The target is a plasmid stabilization system protein from unclassified Planctomycetota, possibly a single domain of it.

Target sequence: MSELRLTDRALADLDEIARRSVREWSSRVAGEYLDDLNAALGRLEENPGLLRGHSDYSGRLQFYGVREHVLVCDVFDGRIFILTVWHGAMDIVGRLEKLEPQLVQEAELMARKLEKPL

Starting nanobody binder, numbered sequentially along the chain: EVQLVESGGGLVQPGGSLRLSCAASGFTFSFYNMAWFRQAPGKEREFVAESTRGGSTNYGASVVGRFTMSRDDSKNTVYLQMNSLRAEDTAVYYCAARVALASRTYYDYWGQGTLVTVSS

All structures and binding effects here are computed estimates, and only experiments could confirm them.

Could you tell me whether Y32F, in the binder's CDR1, improves its predicted affinity for the target?

Result: No, predicted affinity holds about steady. The change removes the ring's hydroxyl, but neither version settles into a reliable pose, so there are no contacts to compare. The starting nanobody remains the best design so far.

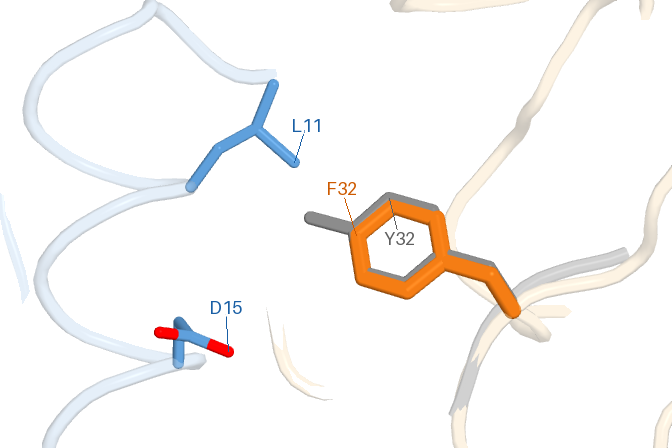
Y32F near target Leu11 and Asp15, with the old side chain gray, the new one orange and target residues blue, as in all close-ups. Only one of the repeated predictions is pictured each time, with dashes for its possible hydrogen bonds; a bond that most other predictions lack is treated as absent in the text.

Would the CDR3 candidate L101N+A102G be expected to bind less well than the best design so far?

Result: No, better binding is predicted. A definable pose now appears, with binder Asn101 grazing target Asn38 and binder Gly102 lying lightly against target Gly42 and Glu45. A polar side chain beside a flexible glycine may help the loop settle along this helix, though neither change can be credited alone. Both are carried forward.

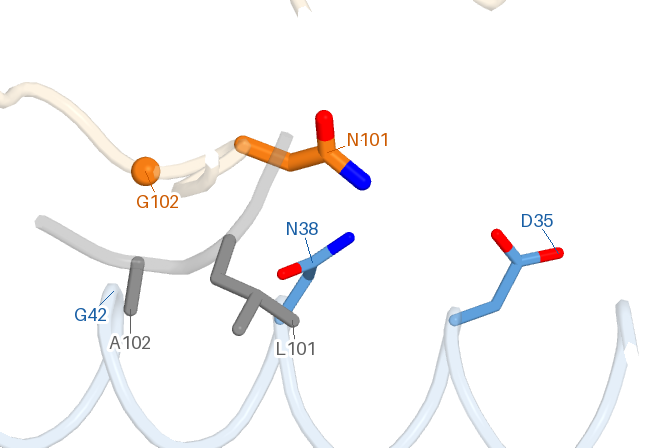
L101N+A102G near target Asp35, Asn38 and Gly42, with the old binder overlaid on the new pose.

Would G26F+F27Y, in CDR1, tighten or loosen the modelled grip on the target?

Result: Loosen it, by prediction. Binder Gly26 and Phe27 only brush target Asp15, and the candidate has no dependable pose. Those slight contacts explain little, although replacing glycine with a bulky ring could distort the loop. The pair is dropped.

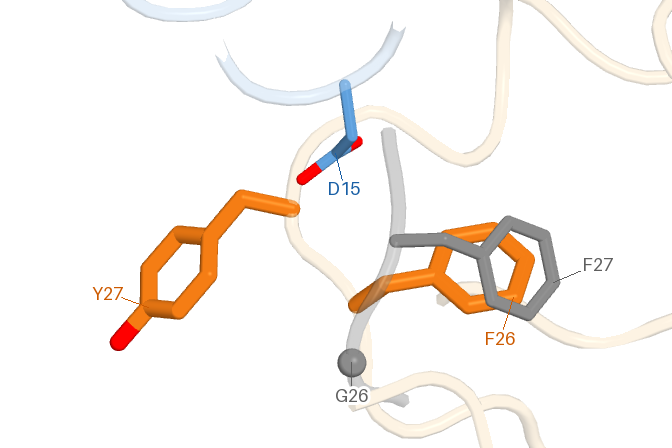
G26F+F27Y near target Asp15, with the candidate overlaid on the earlier design's pose.

If we introduced R53H+Y109W, should we expect the binder to improve?

Result: No, expect a steep decline. Binder Arg53, in CDR2, forms a salt bridge with target Asp35, and binder Tyr109, in CDR3, rests on target Leu11. Histidine is shorter than arginine and mostly uncharged, while tryptophan needs more room than tyrosine. Either could explain why the pose becomes uncertain, and neither is kept.

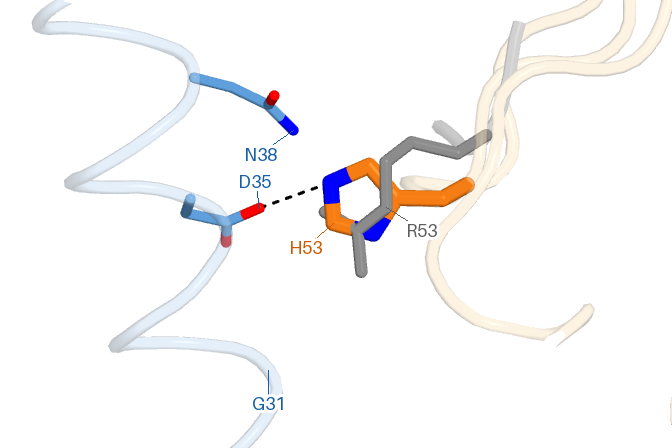
R53H beside target Gly31, Asp35 and Asn38.

Would you expect F31S+Y106Q to destabilise the binder–target complex?

Result: Yes, the complex is predicted to be far less stable. Binder Phe31, in CDR1, packs against target Leu34, and binder Tyr106, in CDR3, lies against Arg5 on a target strand. With both rings replaced by smaller polar groups, no clear pose remains. Lost packing is the likely cause, though its division between the sites is unknown. Both rings stay.

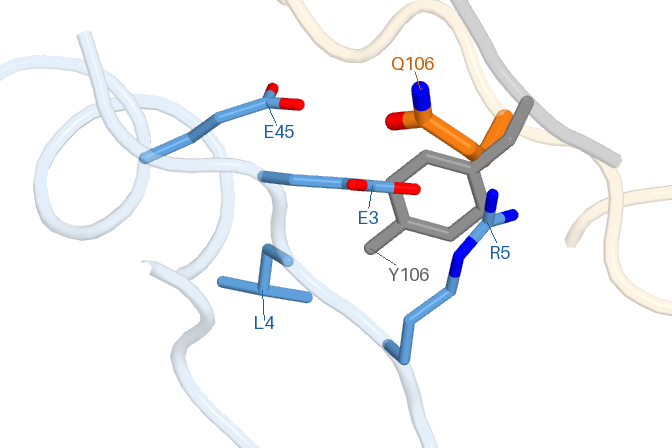
Y106Q beside target Glu3, Leu4, Arg5 and Glu45.

Does T28P+R53K improve the binder's computed affinity?

Result: No, predicted affinity drops sharply. Binder Thr28, in CDR1, hydrogen-bonds to target Asp15 through both backbone and side chain, and packs against target Ala18. Proline has neither a backbone NH nor a hydroxyl. Lysine keeps the charge of binder Arg53, but lacks its forked tip for pairing with target Asp35. The candidate cannot be placed reliably and is discarded, without showing whether lysine alone would be tolerated.

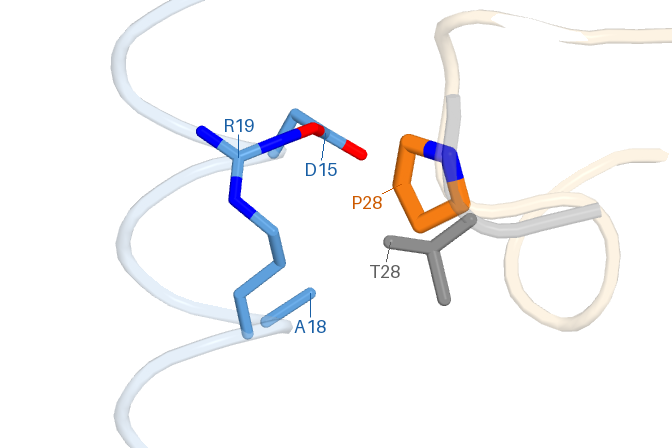
T28P near target Asp15, Ala18 and Arg19, with the candidate superimposed on the earlier design's pose.

Would one anticipate a fall in predicted affinity from Y32R+Y109L?

Result: Yes, much weaker binding is predicted. Both binder tyrosines face target Leu11, Tyr32 grazing it and Tyr109 packing against it. The candidate puts a charge near that greasy side chain and trades a broad ring for a smaller, branched group. Its pose is unresolved, perhaps because Leu11 is better covered by aromatic rings. Neither change is adopted.

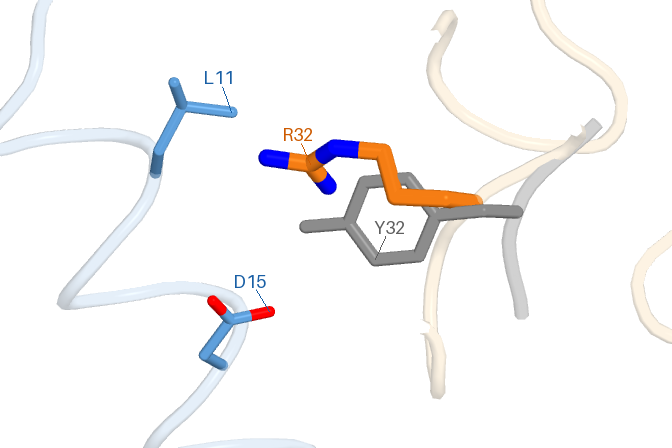
Y32R beside target Leu11 and Asp15.

Would T28R tighten or loosen the modelled grip?

Result: It is predicted to loosen it. Arginine might seem a natural partner for target Asp15, but binder Thr28 already hydrogen-bonds to that residue while fitting against target Ala18. With arginine, no trustworthy pose emerges. Since this change is made alone, it suggests that a short hydrogen-bonding side chain suits the site better than a long positive one. Threonine stays.

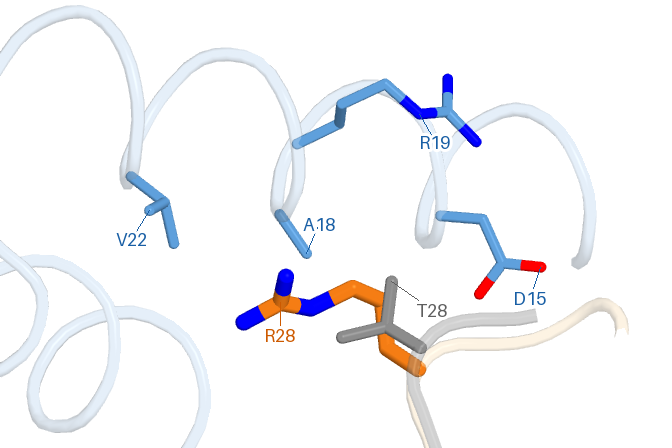
T28R among target Asp15, Ala18, Arg19 and Val22.

If we introduced R104Y+Y109I into CDR3, should we expect an improvement?

Result: No, expect a decline. Binder Arg104 packs against target Leu4 and Glu45, and its backbone hydrogen-bonds to Glu45. A rigid ring there may disturb the loop, while isoleucine at binder position 109 may cover target Leu11 less well than tyrosine. The pose becomes doubtful, the two effects cannot be separated, and the pair is set aside.

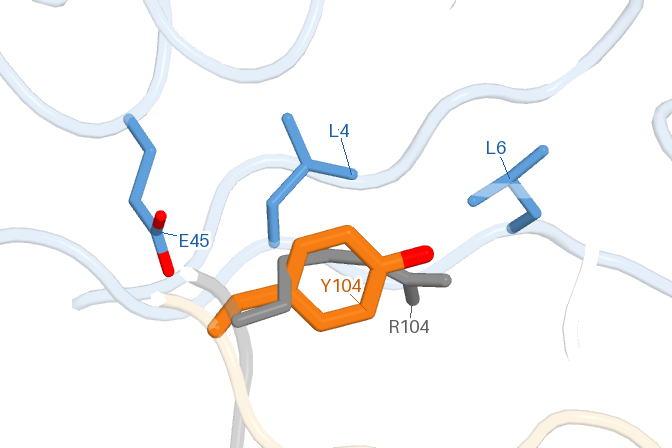
R104Y beside target Leu4, Leu6 and Glu45.

Would you expect S103Y+Y106S, in CDR3, to destabilise the complex?

Result: Yes, the predicted complex is less stable. Binder Ser103 hydrogen-bonds to target Glu45 through its backbone and side chain, and binder Tyr106 packs against target Arg5. Swapping the residue types leaves no convincing pose. Serine cannot supply the ring's flat surface, and tyrosine may fit poorly at position 103. Neither change is retained.

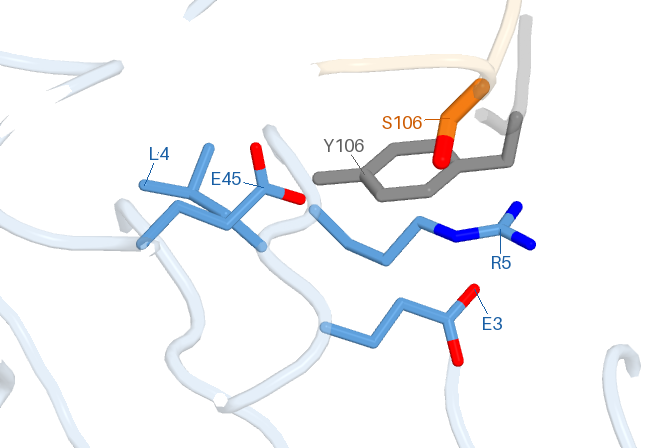
Y106S beside target Glu3, Leu4, Arg5 and Glu45.

Could you tell me whether S103R improves the computed affinity?

Result: Yes, predicted affinity improves greatly. Binder Ser103's hydrogen bonds to target Glu45 disappear, and Arg103 makes no lasting target contact. The gains lie elsewhere: the backbone of binder Phe31 bonds to target Asn38, binder Asn101 forms a backbone-to-backbone hydrogen bond with that same residue, and binder Val99 packs against target Leu41.

Arginine may reseat the loop or offer general attraction to this acidic region, but its own contacts do not explain the gain. S103R joins L101N+A102G in the best design so far.

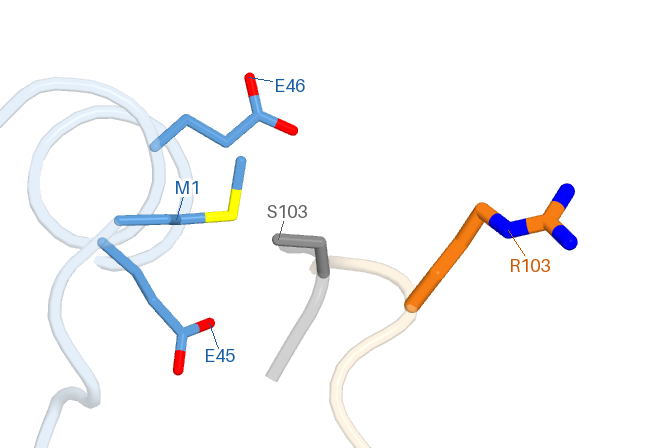
S103R near target Met1, Glu45 and Glu46.

Is F27H+R53W predicted to bind less well than the best design so far?

Result: Yes, far weaker binding is expected. Binder Phe27 only skims target Asp15. Binder Arg53 now does much more, hydrogen-bonding to the backbone of target Gly31, packing against Leu34 and pairing with Asp35. Tryptophan cannot form that salt bridge, making it the likelier reason the pose is lost, although histidine at position 27 may contribute. Both changes are dropped.

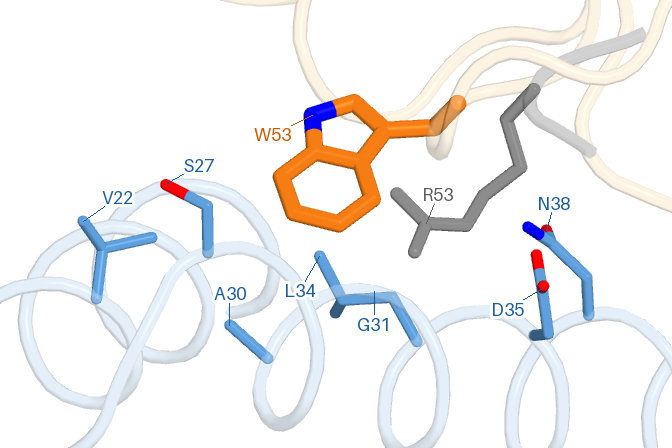
R53W among target Val22, Ser27, Ala30, Gly31, Leu34, Asp35 and Asn38.

Would R53Y be expected to tighten or loosen the grip?

Result: The prediction is a much looser grip, with no well-defined pose. Tyrosine could in principle pack against target Leu34 and donate a hydrogen bond, but it has no charge to offer target Asp35. This change isolates binder position 53 and supports the inference that arginine's reach, charge and hydrogen bonding matter here. Arg53 stays.

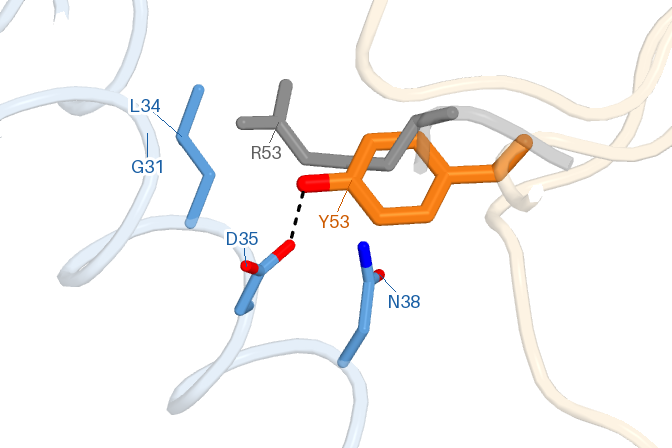
R53Y beside target Gly31, Leu34, Asp35 and Asn38.

If we introduced R53N+D108S, should we expect a better binder?

Result: No, expect a large decline. Asparagine is neutral and probably too short to reproduce binder Arg53's contacts with target Gly31, Leu34 and Asp35. In CDR3, serine also shrinks binder Asp108, which sits against target Leu11. The candidate lacks a credible pose and is discarded. Losing arginine could account for this, so the effect of D108S stays uncertain.

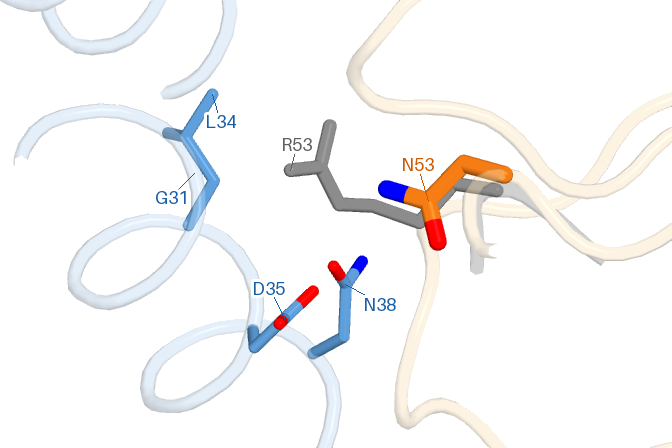
R53N near target Gly31, Leu34, Asp35 and Asn38, with the candidate overlaid on the earlier design's pose.

Would you expect R53Q+V99F to destabilise the complex?

Result: Yes, strong destabilisation is predicted. Binder Val99, in CDR3, nestles among target Leu6, Leu14 and Leu41, while its backbone bonds to target Asn38. Phenylalanine may crowd that space, and glutamine at binder position 53 gives up the salt bridge to target Asp35. No firm pose survives, but valine's importance is not tested separately. Neither change is kept.

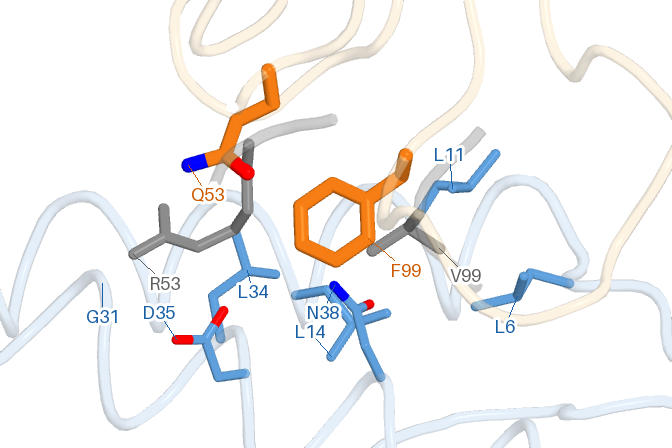
R53Q+V99F with target Leu6, Leu11, Leu14, Gly31, Leu34, Asp35 and Asn38.

Does Y32F+R104G improve the binder's modelled affinity?

Result: Yes, predicted affinity rises substantially. Where binder Tyr32 only grazed target Leu11, Phe32 packs against it, a sensible match of nonpolar surfaces. Binder Arg104 was leaning on target Glu45, whereas Gly104 hydrogen-bonds to it through the backbone, perhaps helped by glycine's flexibility.

Y32F made little difference in the starting nanobody, but that design had no settled pose, so R104G cannot be given all the credit. Both changes enter the best design so far.

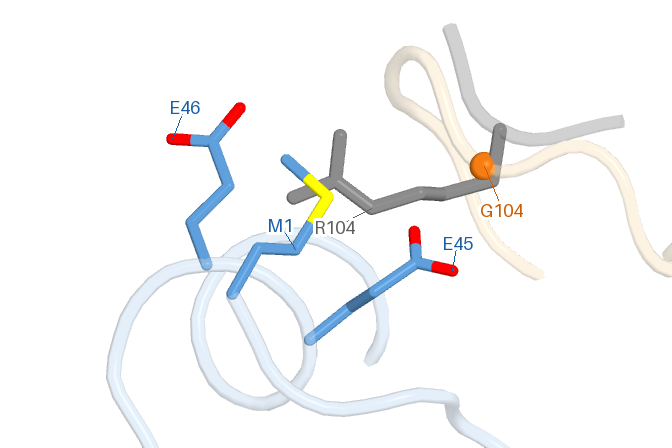
R104G near target Met1, Glu45 and Glu46.

Would the F31W candidate be expected to bind less well than the best design so far?

Result: Yes, much weaker binding is predicted. Like binder Phe31, tryptophan packs against target Leu14, Ala18, Leu34, Leu37 and Asn38 and keeps the backbone bond to Asn38. It even adds hydrogen bonds to Asn38 and the backbone of Leu34. However, binder Gly104 loses its bond to target Glu45. The larger ring may shift the whole binder, so that local gains come at the expense of the overall fit. Phenylalanine stays.

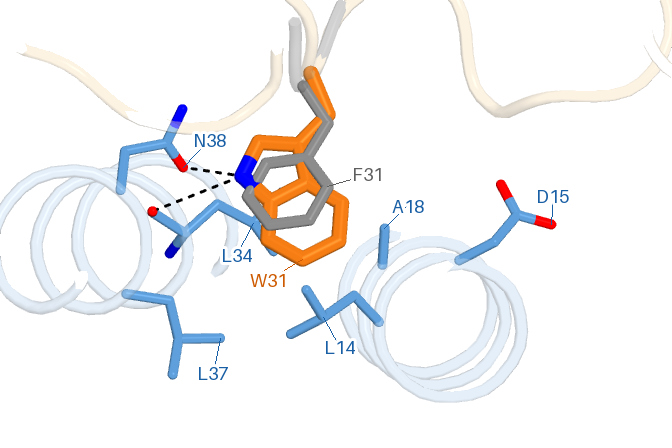
F31W among target Leu14, Asp15, Ala18, Leu34, Leu37 and Asn38.

The best design overall carries Y32F+L101N+A102G+S103R+R104G. It is predicted to bind far better than the starting nanobody, with a confidently modelled interface.

Final sequence: EVQLVESGGGLVQPGGSLRLSCAASGFTFSFFNMAWFRQAPGKEREFVAESTRGGSTNYGASVVGRFTMSRDDSKNTVYLQMNSLRAEDTAVYYCAARVANGRGTYYDYWGQGTLVTVSS

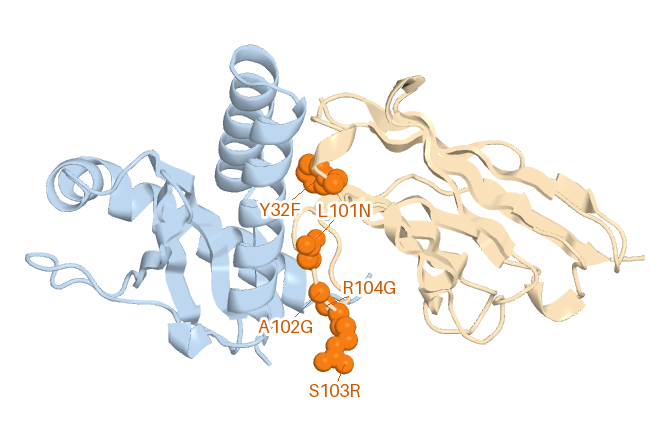
The whole final complex, with the target pale blue, the binder pale orange and side chains that differ from the start as orange spheres.

The predictions favor a binder that covers the target's leucine-rich helical face and secures it with polar contacts. Binder position 31 calls for a phenylalanine-sized ring among target Leu14, Ala18, Leu34 and Leu37. Binder Val99 and Ala100 supply compact nonpolar packing against target Leu41, with Val99 also reaching Leu6. Binder Phe32, Asp108 and Tyr109 surround target Leu11, and binder Tyr106 lays its ring against target Arg5, Met110 and Leu114.

For polar anchors, the predictions favor arginine at binder position 53, facing target Asp35, and a small hydrogen-bonding threonine at 28, facing target Asp15. Much of the rest comes from the binder's backbone, which bonds to target Asn38 at positions 31, 99 and 101 and to target Glu45 at 104. The preferred CDR3 has Asn101, flexible glycines at 102 and 104, and Arg103, whose benefit appears indirect.

The predictions argue against replacing binder Arg53, putting arginine at 28 or enlarging Phe31 to tryptophan. They also discourage proline at 28, extra bulk at 26 or 99, serine at 31 and replacing Tyr106 or Tyr109, though these warnings are less certain because each comes from paired changes.